Reading an antibody interface with a VapC toxin

The target was a VapC family toxin from Nevskia: MLYFDTSFLLPYFTTEASSTAVETFFSRHDFESFTISQWTATEFHSAISFKIRSGQLAAAMHDAILERFATARAETFLVVLPTAADFELAGGLLRDWKSGLRSGDALHLAIARNREATLVTLDKTLLKVARSLKIAHKTLPGS

The starting binder was an antibody Fv: VH: QVQLQQPGTDLVKPGASVKLSCKASGYNIRLEYIHWVKQRPGQGLEWIGNIYIATGKINQNEKFKNKATLTVDKSSSTAYMHLSSLTSEDSAVYYCAIMRNVLYYWGQGTTLTVSS VL: DIVMTQSQKFMSTSVGDRVSVTCKASQNINKYLAWYQQKPGQSPKALIYSASTRLSGVPDRFTGSGSGTDFTLTISDVQSEDLTEYFCEQQDSLPLTFGGGTKLEIK

The predicted pose of the binder on its target:
Amino acid sequence: MLYFDTSFLLPYFTTEASSTAVETFFSRHDFESFTISQWTATEFHSAISFKIRSGQLAAAMHDAILERFATARAETFLVVLPTAADFELAGGLLRDWKSGLRSGDALHLAIARNREATLVTLDKTLLKVARSLKIAHKTLPGS
Amino acid sequence: QVQLQQPGTDLVKPGASVKLSCKASGYNIRLEYIHWVKQRPGQGLEWIGNIYIATGKINQNEKFKNKATLTVDKSSSTAYMHLSSLTSEDSAVYYCAIMRNVLYYWGQGTTLTVSS
Amino acid sequence: DIVMTQSQKFMSTSVGDRVSVTCKASQNINKYLAWYQQKPGQSPKALIYSASTRLSGVPDRFTGSGSGTDFTLTISDVQSEDLTEYFCEQQDSLPLTFGGGTKLEIK
């Protein structure tokens, strides 16, 4: 069971430096269960909106990217609901103020841990924290 | 990887119709929009429209609404463009392409010749 | 529709030179501009999006600049394989529209 955070999804739906590697990752792991959460979906919409406002993505592409994500959400991913236990664990992780972990990232980590899933992320802070907590994790080769 | 396959040439008579094909392949290809682009020598590139493989949703350039009809066979991930009432103005290379931030993956193009 | 104008259809240059291809939009398109290269008999190849963001694998001698209505593709240290055609495209709104193209030729 692989759980993806938003940082891993964005290159799949947009043309970015890591897009080819992310597409290859999905193709090579298609025997696995692919999981995201409703928190992932919220963050995806926020990230796309920000990329449009900041000029990183053209406004003409907005609707198409969201339609592709909606289809993937329905057909490619198992979408889990964050539970009270997920929020409690995330809050607990944030008590370690030296980790640099942000609340949205803490929730991803908690969701993956509570389901014994492998966290798949491009976020270096999440990878460091997952390693220190011995939570199963993956990223792109050579990252 | 994403690949777009188009037949290389098609020769048709004025007044006829033609159905151009674009077979898309790749991981999860049904999540892609297929864009169609016309290129006439000396006229540059013109965007005709796009179609979403998963649903058949269409966005089309108003200039082409009475010339081109976009369809898709979802099961084969093959997009089609039907061009009607052909004239010499329709002689061009027709590309299909997939966009994310930019038209990134391109077919090889179909050269359509409208000649008596 | 937004009209994209590449005022020079042909430009002469030599290997090693620095050349600039210009593109003008009929209205403000912010940074929503792409550049494409097309070699004879081949499909277009994307080089740059969002006016200045180079796609992966595109040599750093290609740079894009500008915003609003005036945009430039600059090729530093021109190579023989760069002597081909370049198109701009706006992505601010549908329909997507292209410039007429600029062909770089040997001097």
């Amino acid at each position: 069971m692989l759980y993806f955070d938003t940082s891993f999804l964005l290159p799949y739906f947009t043309t970015e430096a890591s897009s080819t590697a992310v597409e290859t990752f999905f193709s090579r792991h298609d025997f696995e269960s692919f999981t995201i959460s409703q928190w992932t979906a919220t963050e995806f919409h926020s990230a796309i909106s920000f990329k449009i406002r900041s000029g990183q993505l053209a406004a003409a592409m907005h609707d198409a990217i969201l339609e592709r994500f909606a289809t993937a959400r329905a057909e490619t991913f198992l979408v889990v609901l964050p539970t009270a236990a997920d929020f409690e664990l995330a809050g607990g992780l944030l008590r370690d103020w030296k980790s640099g972990l942000r609340s949205g990232d803490a929730l991803h980590l908690a969701i993956a841990r509570n389901r014994e899933a492998t966290l798949v992320t491009l976020d270096k802070t999440l990878l460091k924290v997952a390693r220190s907590l011995k939570i199963a994790h993956k990223t792109l080769p050579g990252s | 990887q994403v690949q777009l396959q188009q037949p290389g040439t098609d020769l048709v008579k004025p007044g006829a119709s033609v159905k151009l094909s674009c077979k898309a392949s790749g991981y999860n290809i049904r999540l892609e929009y297929i864009h169609w682009v016309k290129q006439r020598p000396g006229q540059g590139l013109e965007w005709i429209g796009n179609i979403y493989i998963a649903t058949g949703k269409i966005n089309q350039n108003e200039k082409f609404k009475n010339k081109a009809t976009l369809t898709v066979d979802k099961s084969s991930s093959t997009a089609y463009m039907h061009l009607s009432s052909l004239t010499s103005e329709d002689s061009a290379v027709y590309y299909c392409a997939i966009m994310r931030n930019v038209l990134y993956y391109w077919g090889q193009g179909t050269t359509l010749t409208v000649s008596s | 529709d937004i009209v994209m104008t590449q005022s020079q259809k042909f430009m002469s240059t030599s290997v090693g030179d620095r050349v600039s291809v210009t593109c003008k939009a009929s209205q403000n398109i912010n940074k929503y501009l792409a550049w494409y290269q097309q070699k004879p008999g081949q499909s277009p190849k994307a080089l740059i999006y969002s006016a200045s963001t180079r796609l992966s694998g595109v040599p750093d001698r290609f740079t894009g600049s500008g915003s609003g209505t005036d945009f430039t593709l600059t090729i530093s240290d021109v190579q023989s394989e760069d002597l081909t055609e370049y198109f701009c495209e706006q992505q601010d709104s549908l329909p997507l529209t292209f410039g007429g193209g600029t062909k770089l030729e040997i001097k």

The site was largely helical, including Glu23 to Ser27 and Ala64 to Thr76, with loops around Thr15 and Gly55. Target residues carry no prefix; H: and L: mark the heavy and light chains, each numbered sequentially. All structures and binding effects were computed, not measured. Each variant was compared with the reference, the best design so far.

The first variant changed H:asparagine 101 to leucine and L:tyrosine 32 to histidine. The asparagine had touched Thr15 and Met61, the tyrosine Ile52, Gly55, Leu57 and Ala58. Predicted engagement improved, making this the reference. Leucine packed against Thr15 and Leu57, while histidine hydrogen-bonded to the Gly55 backbone; either could have helped.

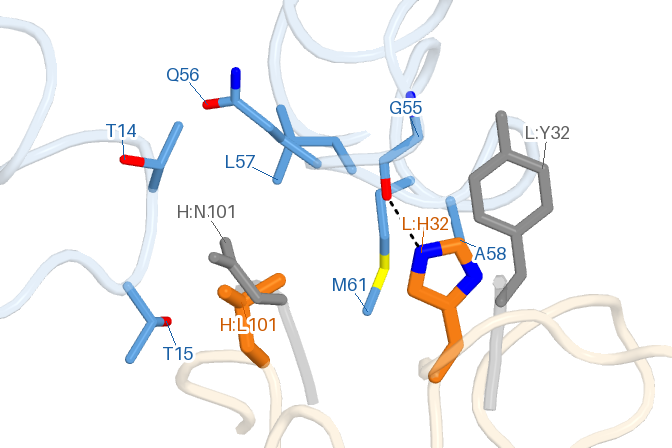
H:asparagine 101 to leucine and L:tyrosine 32 to histidine near Thr15 and Gly55, with old side chains gray, new ones orange and target residues blue. Dashes in these pictures mark polar contacts in a single prediction; the text counts only contacts that most of the models share.

Next came H:arginine 30 to leucine and H:lysine 57 to asparagine, replacing salt-bridge partners of Glu75 and Glu67. The modelled grip was far looser. Leucine only grazed Glu75, and asparagine hydrogen-bonded to Glu67. Although H:Lys74 picked up Glu75, losing positive charge beside these acids probably hurt.

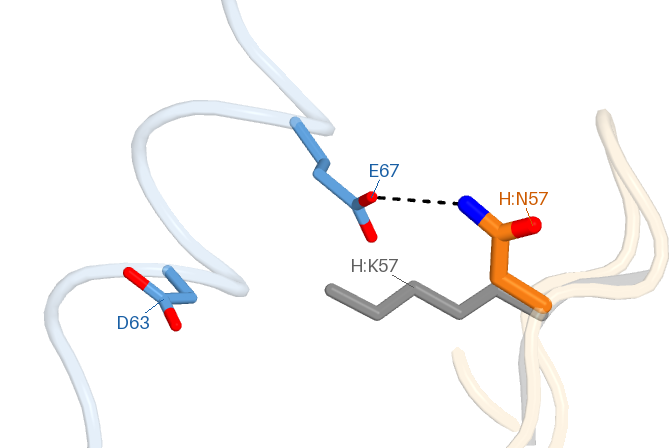
H:lysine 57 to asparagine, with Asp63 and Glu67.

H:leucine 101 to threonine, at the Thr15 and Leu57 contact, came with L:glutamine 91 to tyrosine, where glutamine had brushed Ala58. This binder was predicted to grip better and became the reference. Threonine added a hydrogen bond to Thr15, a plausible benefit, while tyrosine lightly touched Ala58, Ala60 and Met61.

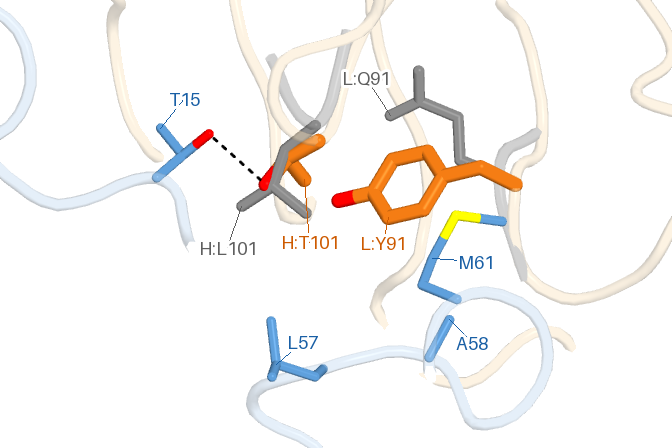
H:leucine 101 to threonine and L:glutamine 91 to tyrosine, with Thr15, Ala58 and Met61.

H:arginine 100 to glycine and L:tyrosine 91 to alanine shortened a salt-bridge partner of Glu23 and the ring near Met61. The complex was expected to form less readily. The bridge vanished, along with hydrogen bonds to Thr15, perhaps because glycine also loosened the loop.

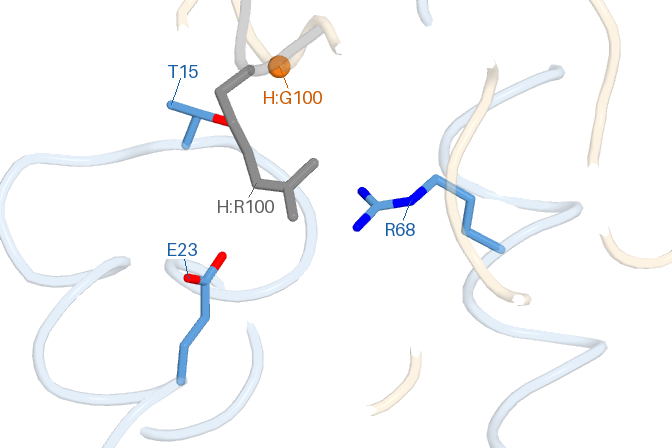
H:arginine 100 to glycine, with Thr15, Glu23 and Arg68.

H:leucine 31 to alanine accompanied L:tyrosine 91 to threonine. The leucine had packed against Tyr12, Thr71 and Ala72; the tyrosine had skimmed Met61. Computed binding was impaired. Alanine kept a backbone bond to Arg68 but reached neither Tyr12 nor Ala72, and threonine made only faint contact, suggesting poorer filling of the surface.

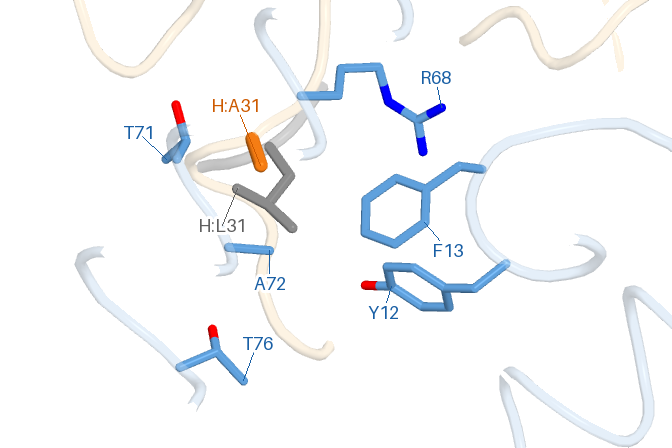
H:leucine 31 to alanine, with Tyr12, Thr71 and Ala72.

The next mutations were H:tyrosine 33 to tryptophan and H:tyrosine 105 to phenylalanine. The former tyrosine had contacted Ala64, Glu67 and Arg68; the latter had grazed Glu23. The target was engaged better in the model, and this became the reference. Tryptophan lay against all three helix residues and hydrogen-bonded to the Ala64 backbone. Phenylalanine made no lasting contact, so the broad indole seemed the likelier contributor, though it was never tested alone.

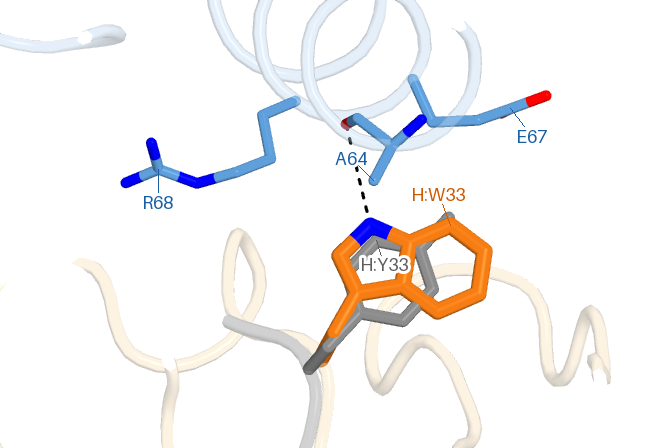
H:tyrosine 33 to tryptophan, with Ala64, Glu67 and Arg68.

H:tyrosine 27 to threonine and H:asparagine 28 to proline replaced a ring resting on Phe26 and Ser27 and an amide bonded to Tyr12 and Thr76. The predicted grip was much looser. Both replacements scarcely reached the target, so lost packing and hydrogen bonds were likely causes.

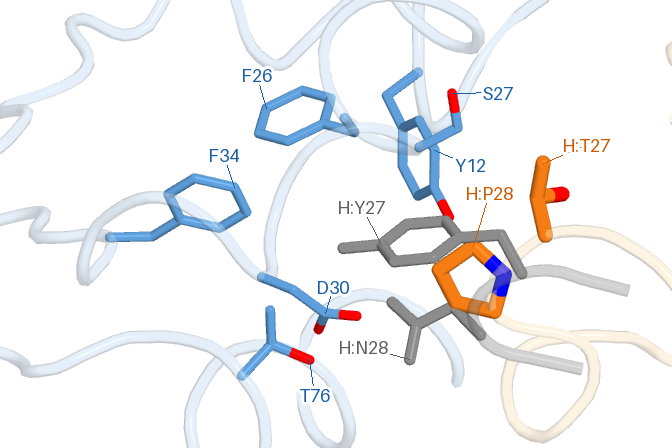
H:tyrosine 27 to threonine and H:asparagine 28 to proline, with Tyr12, Phe26, Ser27 and Thr76.

L:tyrosine 91 to tryptophan was paired with L:aspartate 92 to proline. The tyrosine now packed on Ala58 and Met61, while the aspartate skirted Ala58 to Ala60. This binder was predicted to grip far worse. Tryptophan kept only Met61, and proline, still marginal to the interface, may have strained the loop.

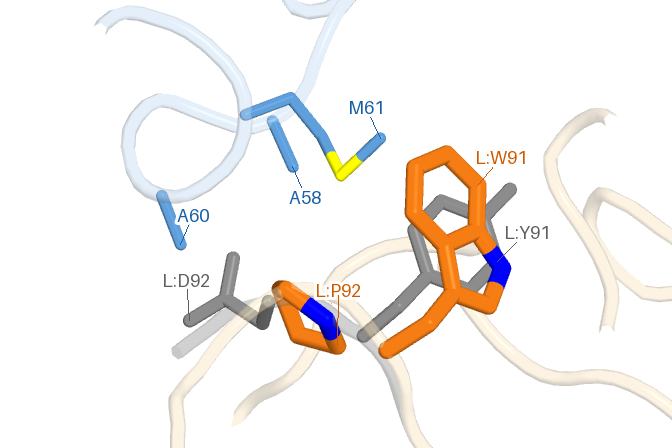
L:tyrosine 91 to tryptophan and L:aspartate 92 to proline, with Ala58, Ala60 and Met61.

H:tyrosine 27 to arginine and H:arginine 100 to lysine altered the contacts with Phe26, Ser27 and Glu23. The complex was expected to form much less readily. The new arginine bridged to Asp30 and lysine retained Glu23, but packing on Phe26 and Met61 was lost. An extra salt bridge apparently could not compensate.

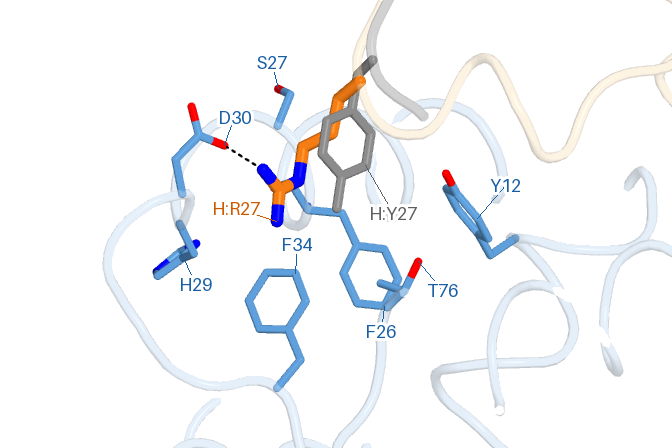
H:tyrosine 27 to arginine, with Phe26, Ser27 and Asp30.

H:threonine 101 to phenylalanine and L:tyrosine 91 to threonine changed two residues packed on Met61, the first also bonded to Thr15. Predicted binding was impaired. Phenylalanine reached Thr14, Thr15 and Leu57 but lacked the hydroxyl, and neither replacement packed firmly on Met61, which may explain the decline.

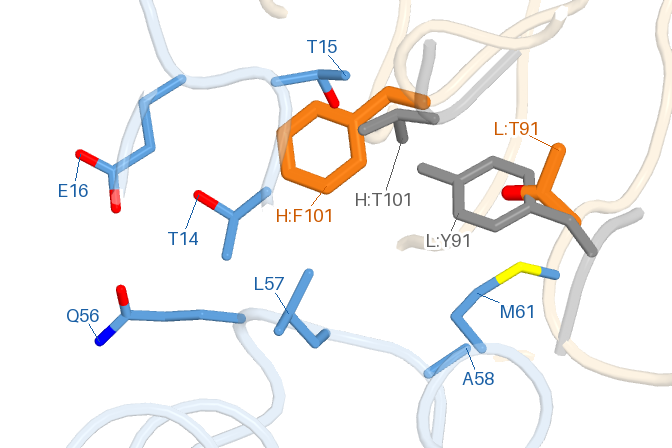
H:threonine 101 to phenylalanine and L:tyrosine 91 to threonine, with Thr15, Leu57 and Met61.

H:tyrosine 52 to glutamate came with H:arginine 100 to isoleucine. The tyrosine had engaged Glu67, Arg68 and Thr71, the arginine Thr15 and Glu23. Modelled engagement was far worse. The binder could not be placed reliably, so repulsion from Glu67 and loss of the Glu23 bridge remained conjectures.

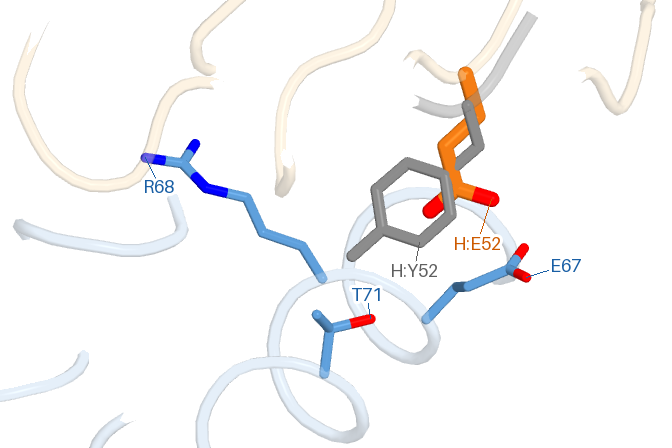
H:tyrosine 52 to glutamate, with Glu67, Arg68 and Thr71.

H:leucine 31 to phenylalanine and H:threonine 101 to glycine changed residues touching Thr71 and Ala72, and Thr15 and Met61, respectively. The computed grip was far looser. Phenylalanine preserved leucine's contacts, but glycine kept only its backbone bond to Thr15, and H:Asn28 lost Thr76. Crowding at one site or a gap at the other could have been responsible.

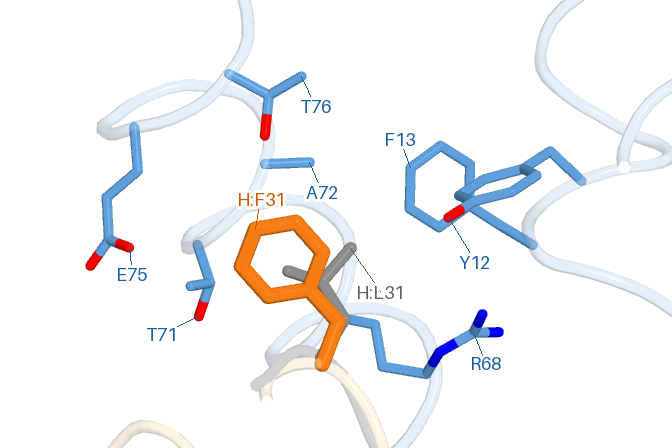
H:leucine 31 to phenylalanine, with Arg68, Thr71 and Ala72.

H:tyrosine 27 to arginine returned, now with L:leucine 94 to glycine. The tyrosine had covered Phe26 and Ser27; the leucine had brushed Ala60. The binder was predicted to grip much worse. Glycine still brushed Ala60, while arginine engaged only Ser27, again suggesting that the ring on Phe26 mattered.

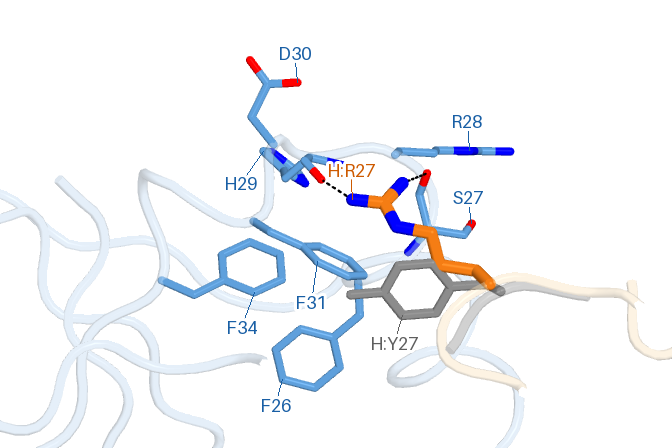
H:tyrosine 27 to arginine, with Phe26 and Ser27.

H:tyrosine 52 to glutamate, at the Glu67 to Thr71 contact, was then combined with L:tyrosine 49 to leucine, a framework position against Thr15. The complex was expected to form far less readily. Leucine retained Thr15. Glutamate still bonded to Thr71 but sat near Glu67, and H:Trp33 lost contacts, making charge repulsion a likely cause.

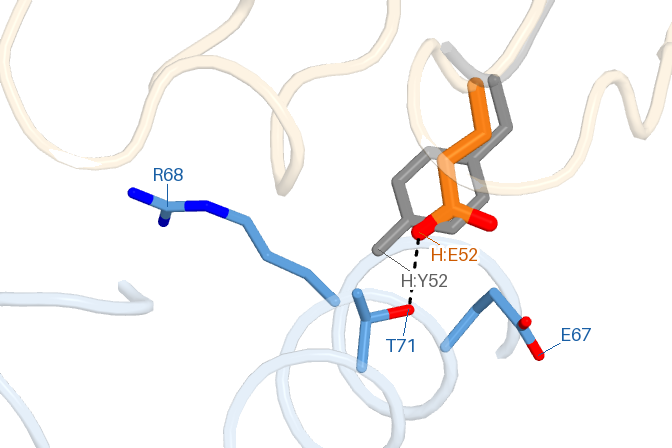
H:tyrosine 52 to glutamate beside Glu67, Arg68 and Thr71.

H:leucine 31 to tryptophan and L:tyrosine 49 to arginine replaced residues lying on Thr71 and Ala72, and on Thr15. Predicted binding was severely impaired. Tryptophan additionally reached Tyr12, Phe13 and Thr76, but arginine left the target, and H:Asn28, H:Trp33 and H:Arg100 each lost a contact. The bulkier ring may have displaced its neighbours.

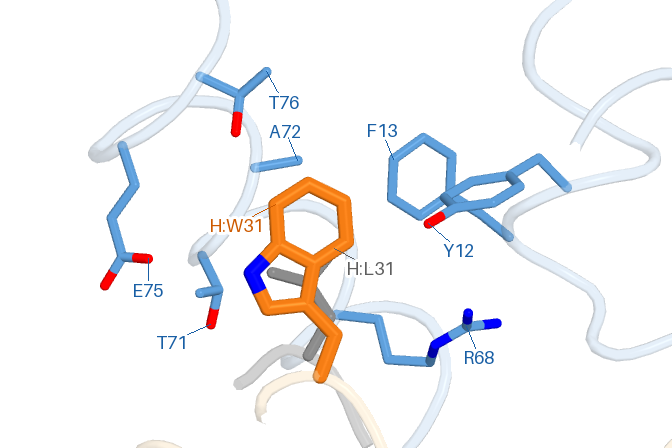
H:leucine 31 to tryptophan, with Tyr12, Phe13, Ala72 and Thr76.

The best design was the sixth variant, carrying H:Trp33, H:Thr101, H:Phe105, L:His32 and L:Tyr91. Its interface was modelled confidently, and its predicted binding far exceeded that of the start.

Its sequence was: VH: QVQLQQPGTDLVKPGASVKLSCKASGYNIRLEWIHWVKQRPGQGLEWIGNIYIATGKINQNEKFKNKATLTVDKSSSTAYMHLSSLTSEDSAVYYCAIMRTVLYFWGQGTTLTVSS VL: DIVMTQSQKFMSTSVGDRVSVTCKASQNINKHLAWYQQKPGQSPKALIYSASTRLSGVPDRFTGSGSGTDFTLTISDVQSEDLTEYFCEQYDSLPLTFGGGTKLEIK

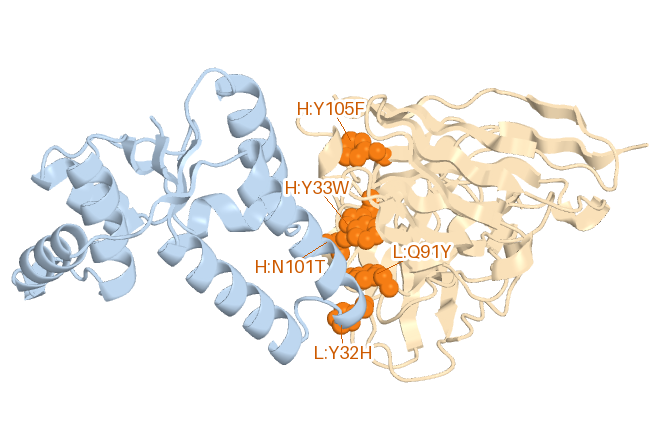
The final complex, with the target pale blue, the binder pale orange and side chains differing from the start as orange spheres.

Mutations always came in pairs, so individual preferences remained inferences. The predictions favored aromatic rings at H:27 on Phe26, H:33 and H:52 around Glu67 and Arg68, and L:91 on Ala58 and Met61. They favored complementary charges, with H:Arg30, H:Lys57 and H:Arg100 facing Glu75, Glu67 and Glu23; H:Glu32, never varied, paired with Arg68. Hydrogen bonds came from H:Asn28 to Tyr12 and Thr76, the small H:Thr101 to Thr15, and L:His32 to Gly55, while a mid-sized leucine suited H:31. The predictions argued against an acid near Glu67, glycine or proline at the loop positions tried, and extra bulk that gained contacts while its neighbours lost theirs.